# Editing a minibinder against a Mumia metal-dependent phosphohydrolase

The starting design is a 64-residue minibinder that lays two helices against a metal-dependent phosphohydrolase from Mumia.

Starting design: LSDEEAERLGEEMQQLFLEELLEQLGEAVAEVAKSGASEEETIEFFEREFPRAKRLSKVAKNIH

Target: MHPRIRLELAKRWSEPHREHHDIDHLSEVIGALDTLTVEGLAFDVELARAAAWFHDAVYDVHRADSVERSALLAQRWLGPGYGDRVAEIVLATRDHLAAPDDIEAAAVCDADLSILGQDEARYDRYAAAIRTENDYLPAADYRQLRAMVMSRYQNRPRIFVTEPGYRLWESSARANITRELTALGRPVPV

Folding the sequences together gives this model.
Amino acid sequence: MHPRIRLELAKRWSEPHREHHDIDHLSEVIGALDTLTVEGLAFDVELARAAAWFHDAVYDVHRADSVERSALLAQRWLGPGYGDRVAEIVLATRDHLAAPDDIEAAAVCDADLSILGQDEARYDRYAAAIRTENDYLPAADYRQLRAMVMSRYQNRPRIFVTEPGYRLWESSARANITRELTALGRPVPV
Amino acid sequence: LSDEEAERLGEEMQQLFLEELLEQLGEAVAEVAKSGASEEETIEFFEREFPRAKRLSKVAKNIH
């Protein structure tokens, strides 16, 4: 990926409204892709890194289409062919439902979700950052949406679809989500 | 992708979240009716809560 494109993306990932969806998260996603490589997953790592750089390049908490606009940005900046492939992988991050045989999309989705499989302290910082990004929402509205979204992950047969992603992160992610869902069901104040 | 196509794809995701929020609303309406609320009170509850479900569906994807 051209260095000027990377610099422009770094500006977007550094925007002040970003708490979780920032340059530090991007670095963690890249690190998770490297972990999947070390653990034996065979995929086009440079393609996956490009998709990681674009996947939340557009981030607006008031819009339904930020990921889709991020995919459009990839097509525009990377051109036809390569940019189309990056955009397809970015679109898979809409719902993290990549097919296992689309290995680059599966790797990026698993890497993007790897935060769920971290230790409790890191997970709790992530969850607090999502709350802060959405602090315009009343507490009851946020709790309803957060519980709905996290339950969708918990209700999947697998959260992580790559073999190394599943092995590394699945059990911890389910534990963290269960702990959060329990806390979200508690009466106010807790 | 065009700007219009990106917007339409985002609306598809919004629709999926709206369907789930409306299922939750339907359960809440049934509980209101079972609690002894009048037909008018039950309708007023739905009319109040439906616009809220629509607003929340727009931003639900951002909460992960």

The binder's Leu1 rests on target Ala71, Leu72 and Gln75, its Phe17 and Leu21 meet around target Met148, and its Ile63 lies against target Tyr142 and Leu145.

All structures and changes in binding here are computed, and none has been checked by experiment. Each mutant is built from, and compared with, the best design so far.

## E7D and L21Q

What follows from shortening an acid and making a leucine polar?

Result: Computed binding drops sharply, with no reliable pose. Glu7 only grazes the target, whereas Leu21 contacts target Gln144, Leu145 and Met148. Glutamine probably suits that largely nonpolar patch poorly, though neither edit is tested alone.

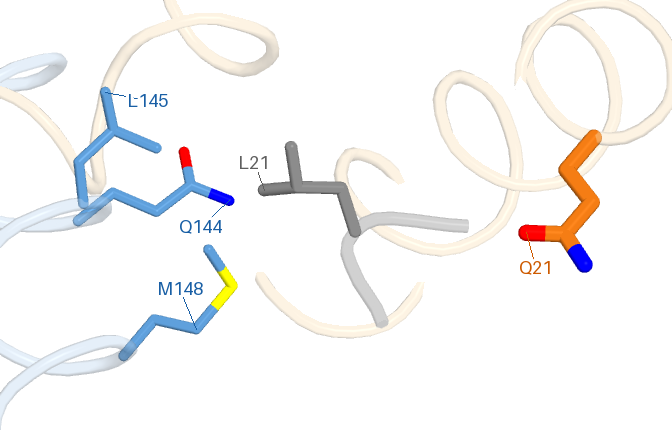
L21Q overlaid on the earlier pose, with the old side chain gray, the new orange, and target Gln144, Leu145 and Met148 blue. Only one of the repeated predictions is pictured each time, with dashes for its possible hydrogen bonds; the discussion ignores those that don't recur across predictions.

## A6L and V59T

How do a larger residue 6 and a more polar residue 59 fare?

Result: The mutant comes out far behind in the prediction and cannot be placed confidently. Ala6 sits against target Glu68, and Val59 against target His62. Leucine may crowd the first site, or threonine may weaken the second.

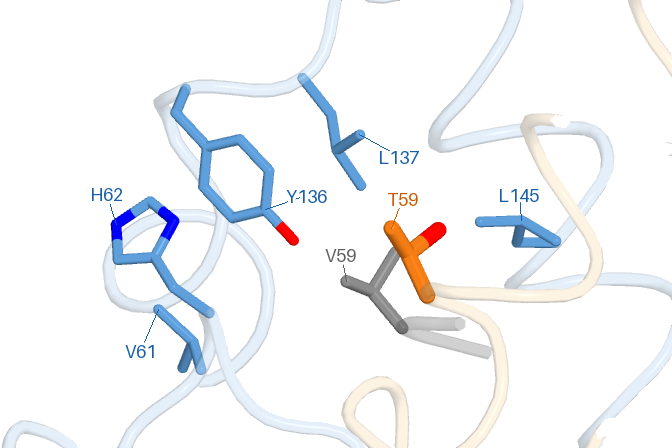
V59T near target His62, Tyr136 and Leu137.

## L1W and R52A

What happens with tryptophan at 1 and alanine at 52?

Result: Computed binding falls steeply, leaving no dependable pose. Alanine cannot reproduce Arg52's salt bridge to target Asp141 or its hydrogen bond to target Gln144. Tryptophan may also be too bulky for Leu1's site.

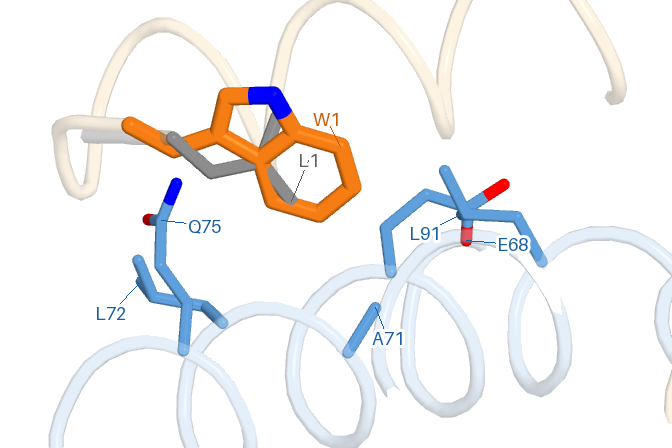
L1W beside target Ala71, Leu72 and Gln75.

## A6R and F17Y

What does enlarging two first-helix residues do?

Result: Computed binding goes down. Tyr17 keeps phenylalanine's contacts and adds target Val149, but Arg6 gives up alanine's fit against target Glu68. Nearby Leu1 and Asp3 lose contacts too, suggesting that arginine unsettles the binder's N-terminus.

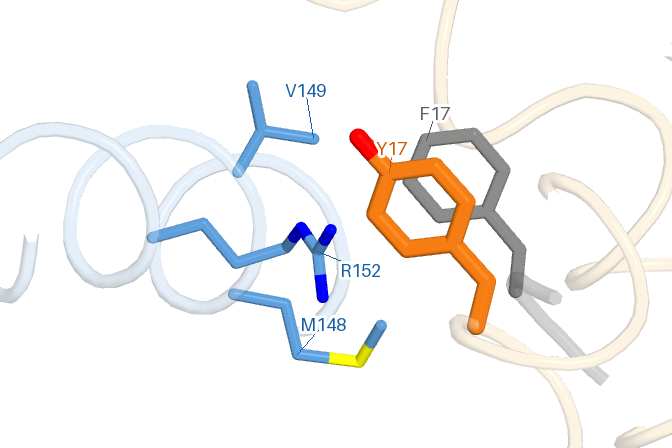
F17Y with target Met148, Val149 and Arg152.

## I63D and H64S

How does a tail of aspartate and serine compare?

Result: It lands far behind in the prediction, without a trustworthy pose. Ile63 nestles among target Asn134, Tyr142, Leu145 and Arg146, while His64 makes only glancing contacts. Putting a charge in isoleucine's place is plausibly the greater cost.

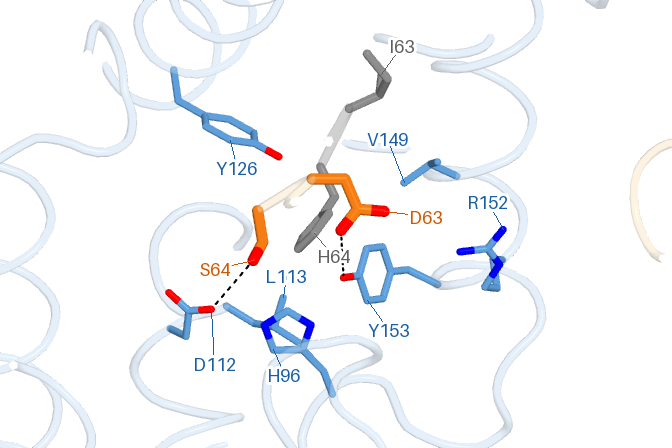
H64S and I63D near target His96, Asp112 and Tyr153.

## E12N and V59N

What is the effect of two asparagines?

Result: This mutant comes out behind in the prediction. Residue 12 loses a faint contact with target Arg94, and residue 59 moves from target His62 to target Tyr136 and Leu137. Contacts elsewhere both form and break, leaving the cause unclear.

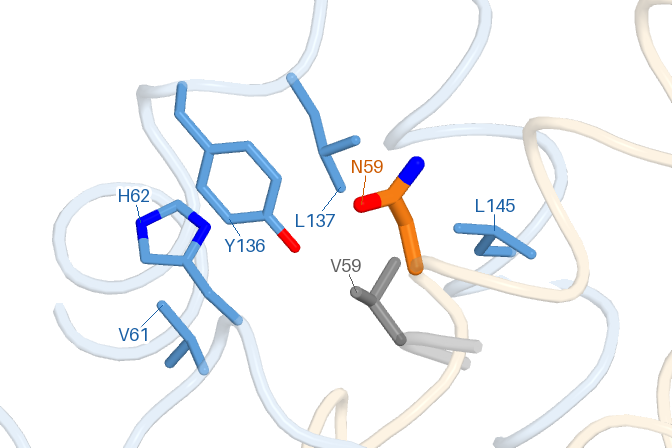
V59N among target His62, Tyr136 and Leu137.

## L16E and H64F

What comes of an acid at 16 and phenylalanine at 64?

Result: Computed binding goes up, and both edits are kept. Leu16 has no stable partner, but Glu16 forms a salt bridge with target Arg152. Where histidine merely brushes the target, Phe64 packs against target His96, Leu113, Leu116 and Tyr153, and its backbone hydrogen-bonds to target His21. Both the charge pairing and a nonpolar ring in this largely hydrophobic pocket could contribute.

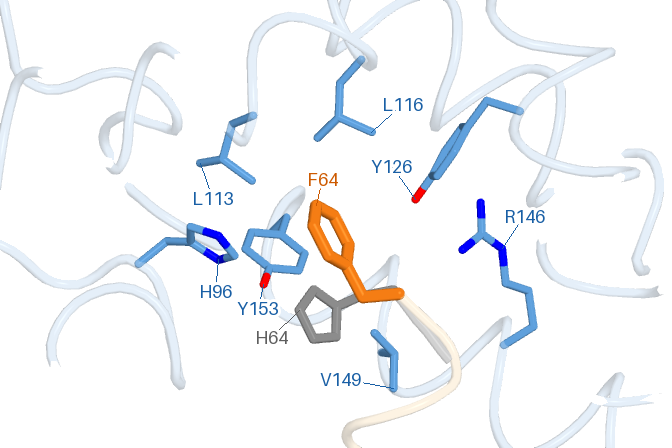
H64F among target His96, Leu113, Leu116 and Tyr153.

## E19A and E49N

Does replacing two glutamates matter?

Result: Computed binding stays about level, so neither edit is kept. Residue 19 has no lasting target contact either way. Asn49, unlike glutamate, reaches target Pro189, as do binder Leu25 and Phe45, with no evident net benefit.

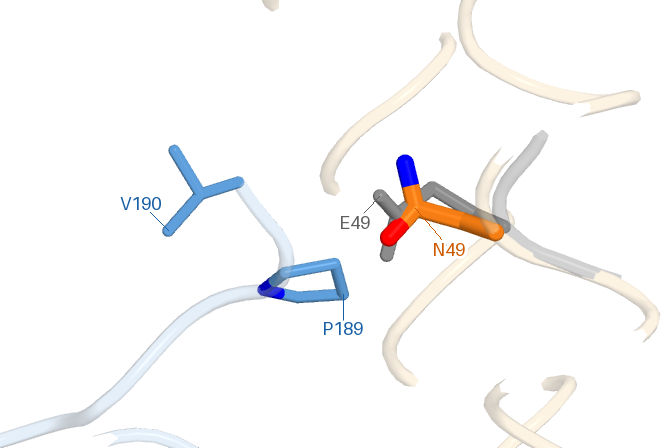
E49N beside target Pro189 and Val190.

## L1S and G10I

What if residue 1 shrinks while residue 10 grows?

Result: The pair falls behind in the prediction. Ile10 presses on target Asp65 and Glu68, which glycine only skims, but Ser1 loses leucine's contacts and binder Asp3 its salt bridges. Serine seems too small and polar to hold this end.

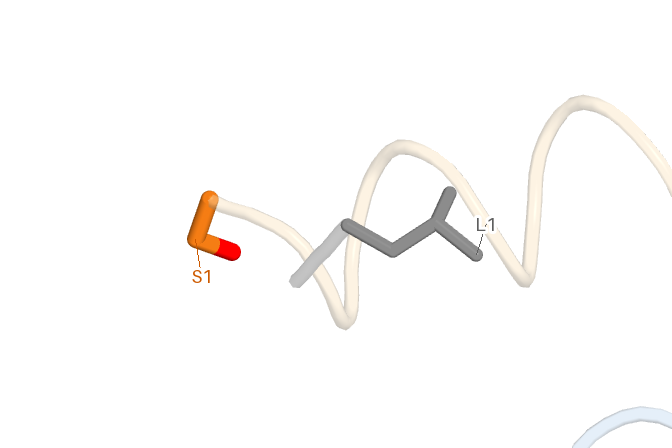
L1S, with the old binder overlaid on the new pose.

## M13D and K61E

How do acids at 13 and 61 perform?

Result: Computed binding declines. Asp13 gains a salt bridge to target Arg94 but loses methionine's contact with target Asp95. Residue 61 leaves target Arg94 and sits near target Glu68, where like charges may repel. Binder Glu16 also loses its salt bridge.

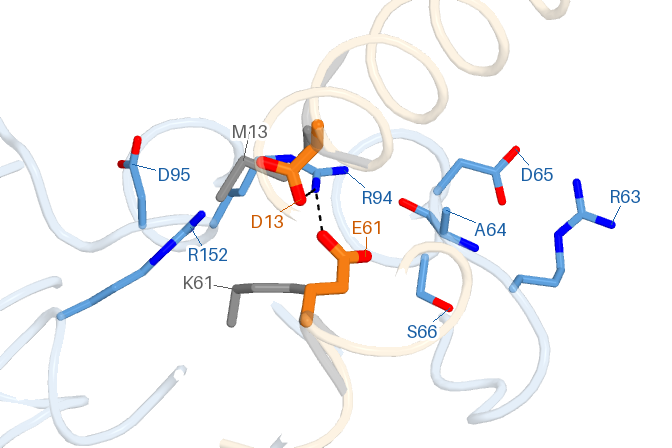
K61E and M13D near target Asp65, Arg94 and Asp95.

## L21T and E31L

What happens when position 21 loses a leucine and position 31 gains one?

Result: Computed binding plunges, and no convincing pose emerges. Glu31 has no regular target partner, so suspicion falls on losing Leu21's packing against target Leu145 and Met148, as with L21Q.

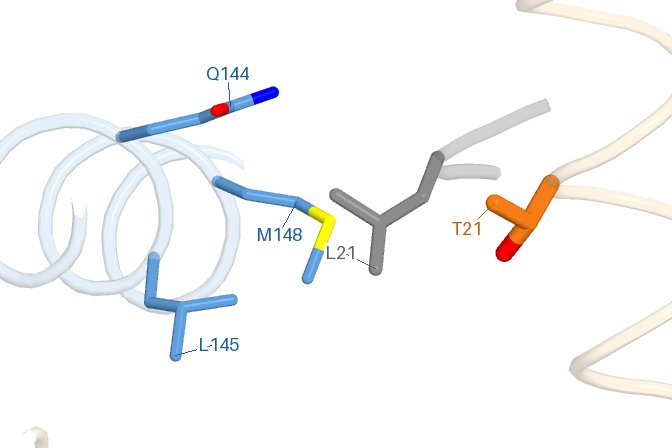
L21T overlaid on the earlier pose, beside target Gln144, Leu145 and Met148.

## E7L and L9D

What about leucine at 7 and an acid at 9?

Result: The mutant trails in the prediction. Residue 7 stays peripheral. Asp9 still touches target Glu68 but lacks Leu9's backbone hydrogen bond to target Arg94, and bringing two acids together is probably unfavorable.

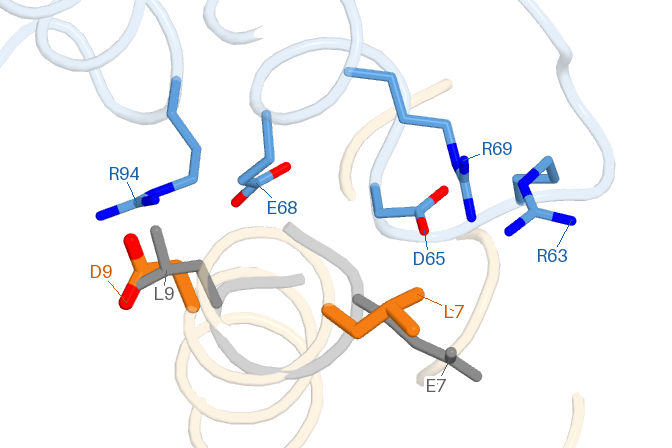
L9D and E7L near target Asp65, Glu68 and Arg94.

## D3Y and E49N

How does E49N fare alongside tyrosine at 3?

Result: The pair comes out ahead in the prediction, and both edits carry forward. Tyr3 trades aspartate's salt bridges with target Arg69 and Arg76 for packing against target Arg69 and Leu72. Asn49 again meets target Pro189. Since E49N changes little when paired with E19A, the broad tyrosine ring is the likelier contributor, though it is never tested alone.

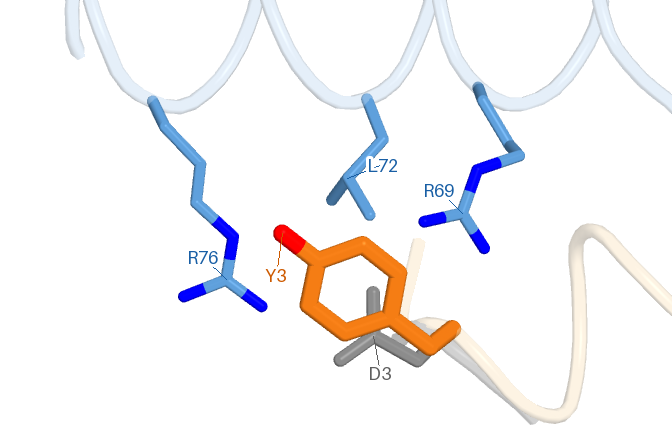
D3Y with target Arg69, Leu72 and Arg76.

## L1I and V59M

What do two swaps between hydrophobic residues bring?

Result: Computed binding goes down. Ile1 still touches target Leu72 but loses packing against target Ala71 and Gln75. Met59, like Asn59 earlier, leaves target His62 for target Tyr136 and Leu137. Shape appears to matter as well as hydrophobicity.

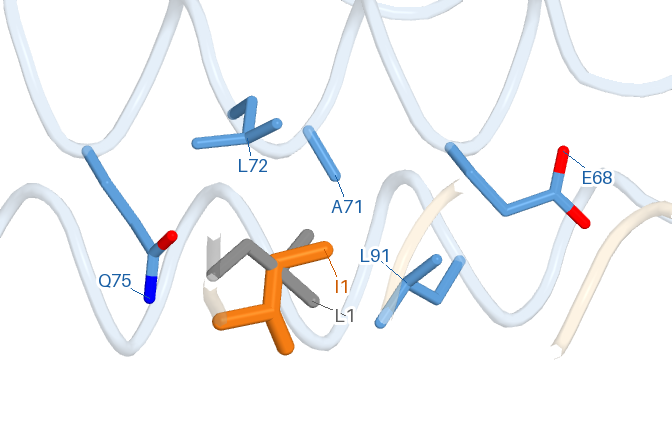
L1I beside target Ala71, Leu72 and Gln75.

## L1A and K61L

Where do alanine at 1 and leucine at 61 leave the design?

Result: It ends up far behind in the prediction. Ala1 retains none of leucine's contacts, presumably for lack of reach. Leu61 stays against target Arg94 but cannot make lysine's hydrogen bond to that residue's backbone.

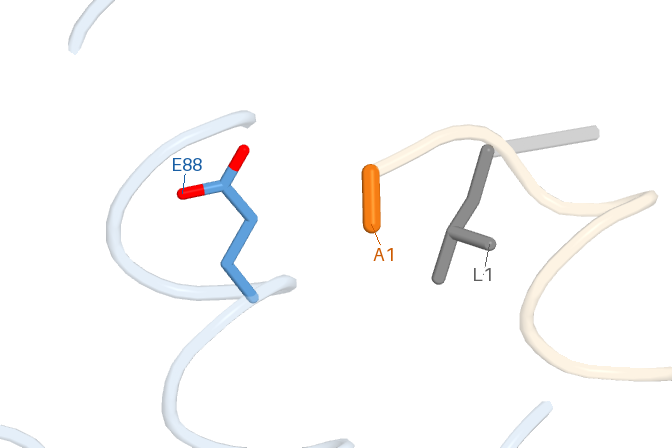
L1A, with the old binder overlaid on the new pose and target Glu88 drawn.

## L9E and L56N

What follows when two leucines become polar?

Result: Computed binding falls a long way. Glu9 loses leucine's contacts with target Glu68 and Arg94, perhaps repelled by the former. Asn56 still touches target Leu145 and swaps packing against target Asp141 for a hydrogen bond. The binder shifts, and its Leu1 loses its hold.

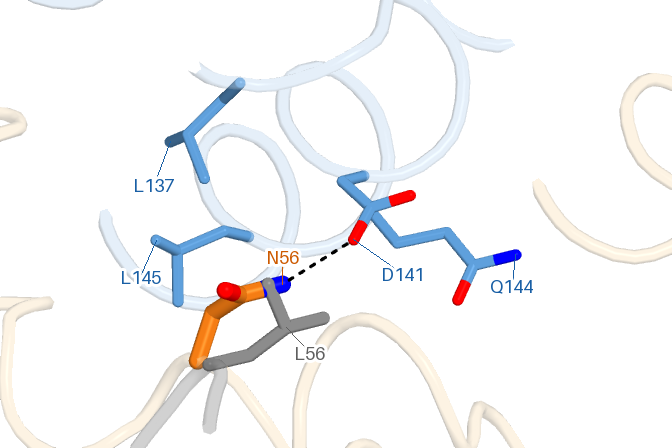
L56N near target Asp141, Gln144 and Leu145.

## E16D and F64I

How do smaller residues of similar character perform at 16 and 64?

Result: They come out far behind in the prediction, with no reliable pose. Aspartate may be too short to reach target Arg152, and isoleucine may fit poorly where phenylalanine's flat ring sits.

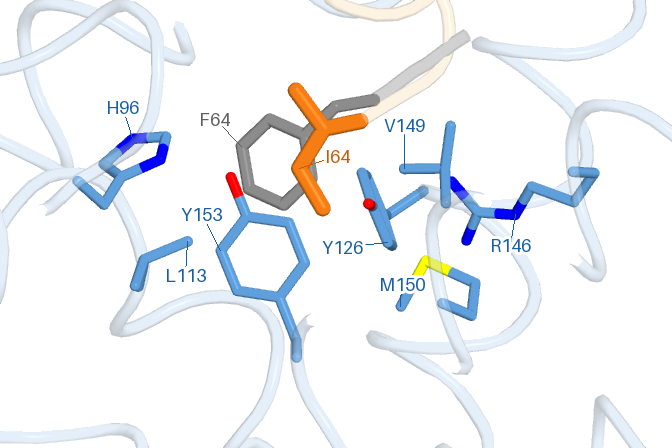
F64I among target His96, Leu113 and Tyr153.

## N49E and F64H

What does restoring two starting residues do?

Result: Computed binding decreases. His64 keeps the backbone hydrogen bond to target His21 but loses phenylalanine's packing, while binder residues 25, 28, 45 and 49 part from target Pro189. Either loss could matter.

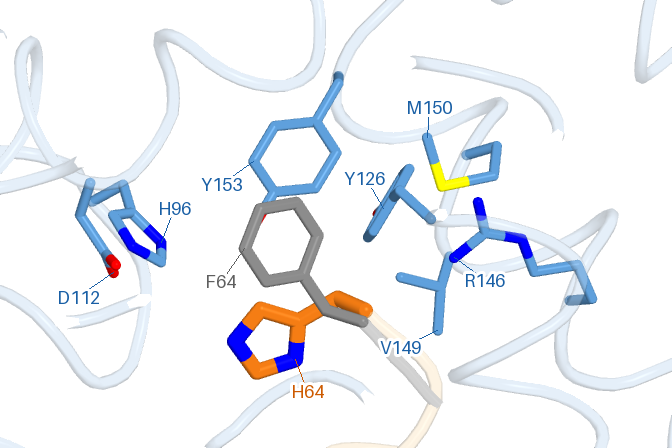
F64H among target His96, Asp112 and Tyr153.

## The design with D3Y, L16E, E49N and H64F

The best design overall carries these four edits and comes out far ahead of the start in the prediction, with a confidently modelled interface.

Final design: LSYEEAERLGEEMQQEFLEELLEQLGEAVAEVAKSGASEEETIEFFERNFPRAKRLSKVAKNIF

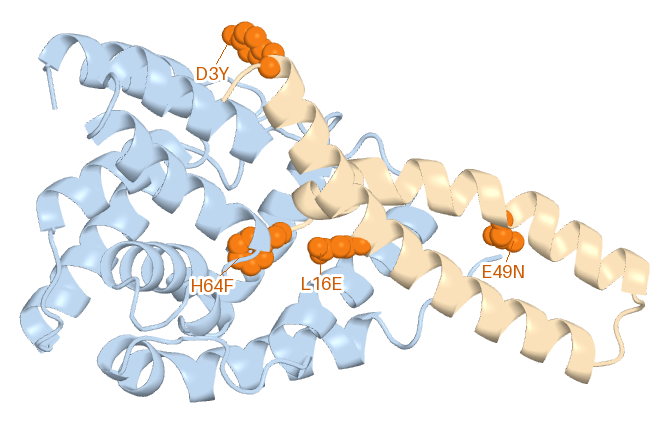
The final complex, with the target pale blue, the binder pale orange and the changed side chains as orange spheres.

## What this target wants

Because the edits come in pairs, preferences at single positions are inferences. At the binder's N-terminus, the predictions favor leucine at 1 and tyrosine at 3 around target Leu72, with a small residue at 6 and leucine at 9 against target Glu68. Further along, they favor glutamate at 16 facing target Arg152, leucine at 21 on target Leu145 and Met148, and arginine at 52 facing target Asp141. Toward the C-terminus, they favor valine at 59, lysine at 61, isoleucine at 63 and phenylalanine at 64, whose ring occupies the pocket by target Leu113 and Tyr153.

The predictions argue against replacing binder Leu1, putting polar residues at 21 or 63, and placing acids at 9 or 61 near target Glu68. Added contacts alone, such as those around target Pro189, do not guarantee higher computed binding.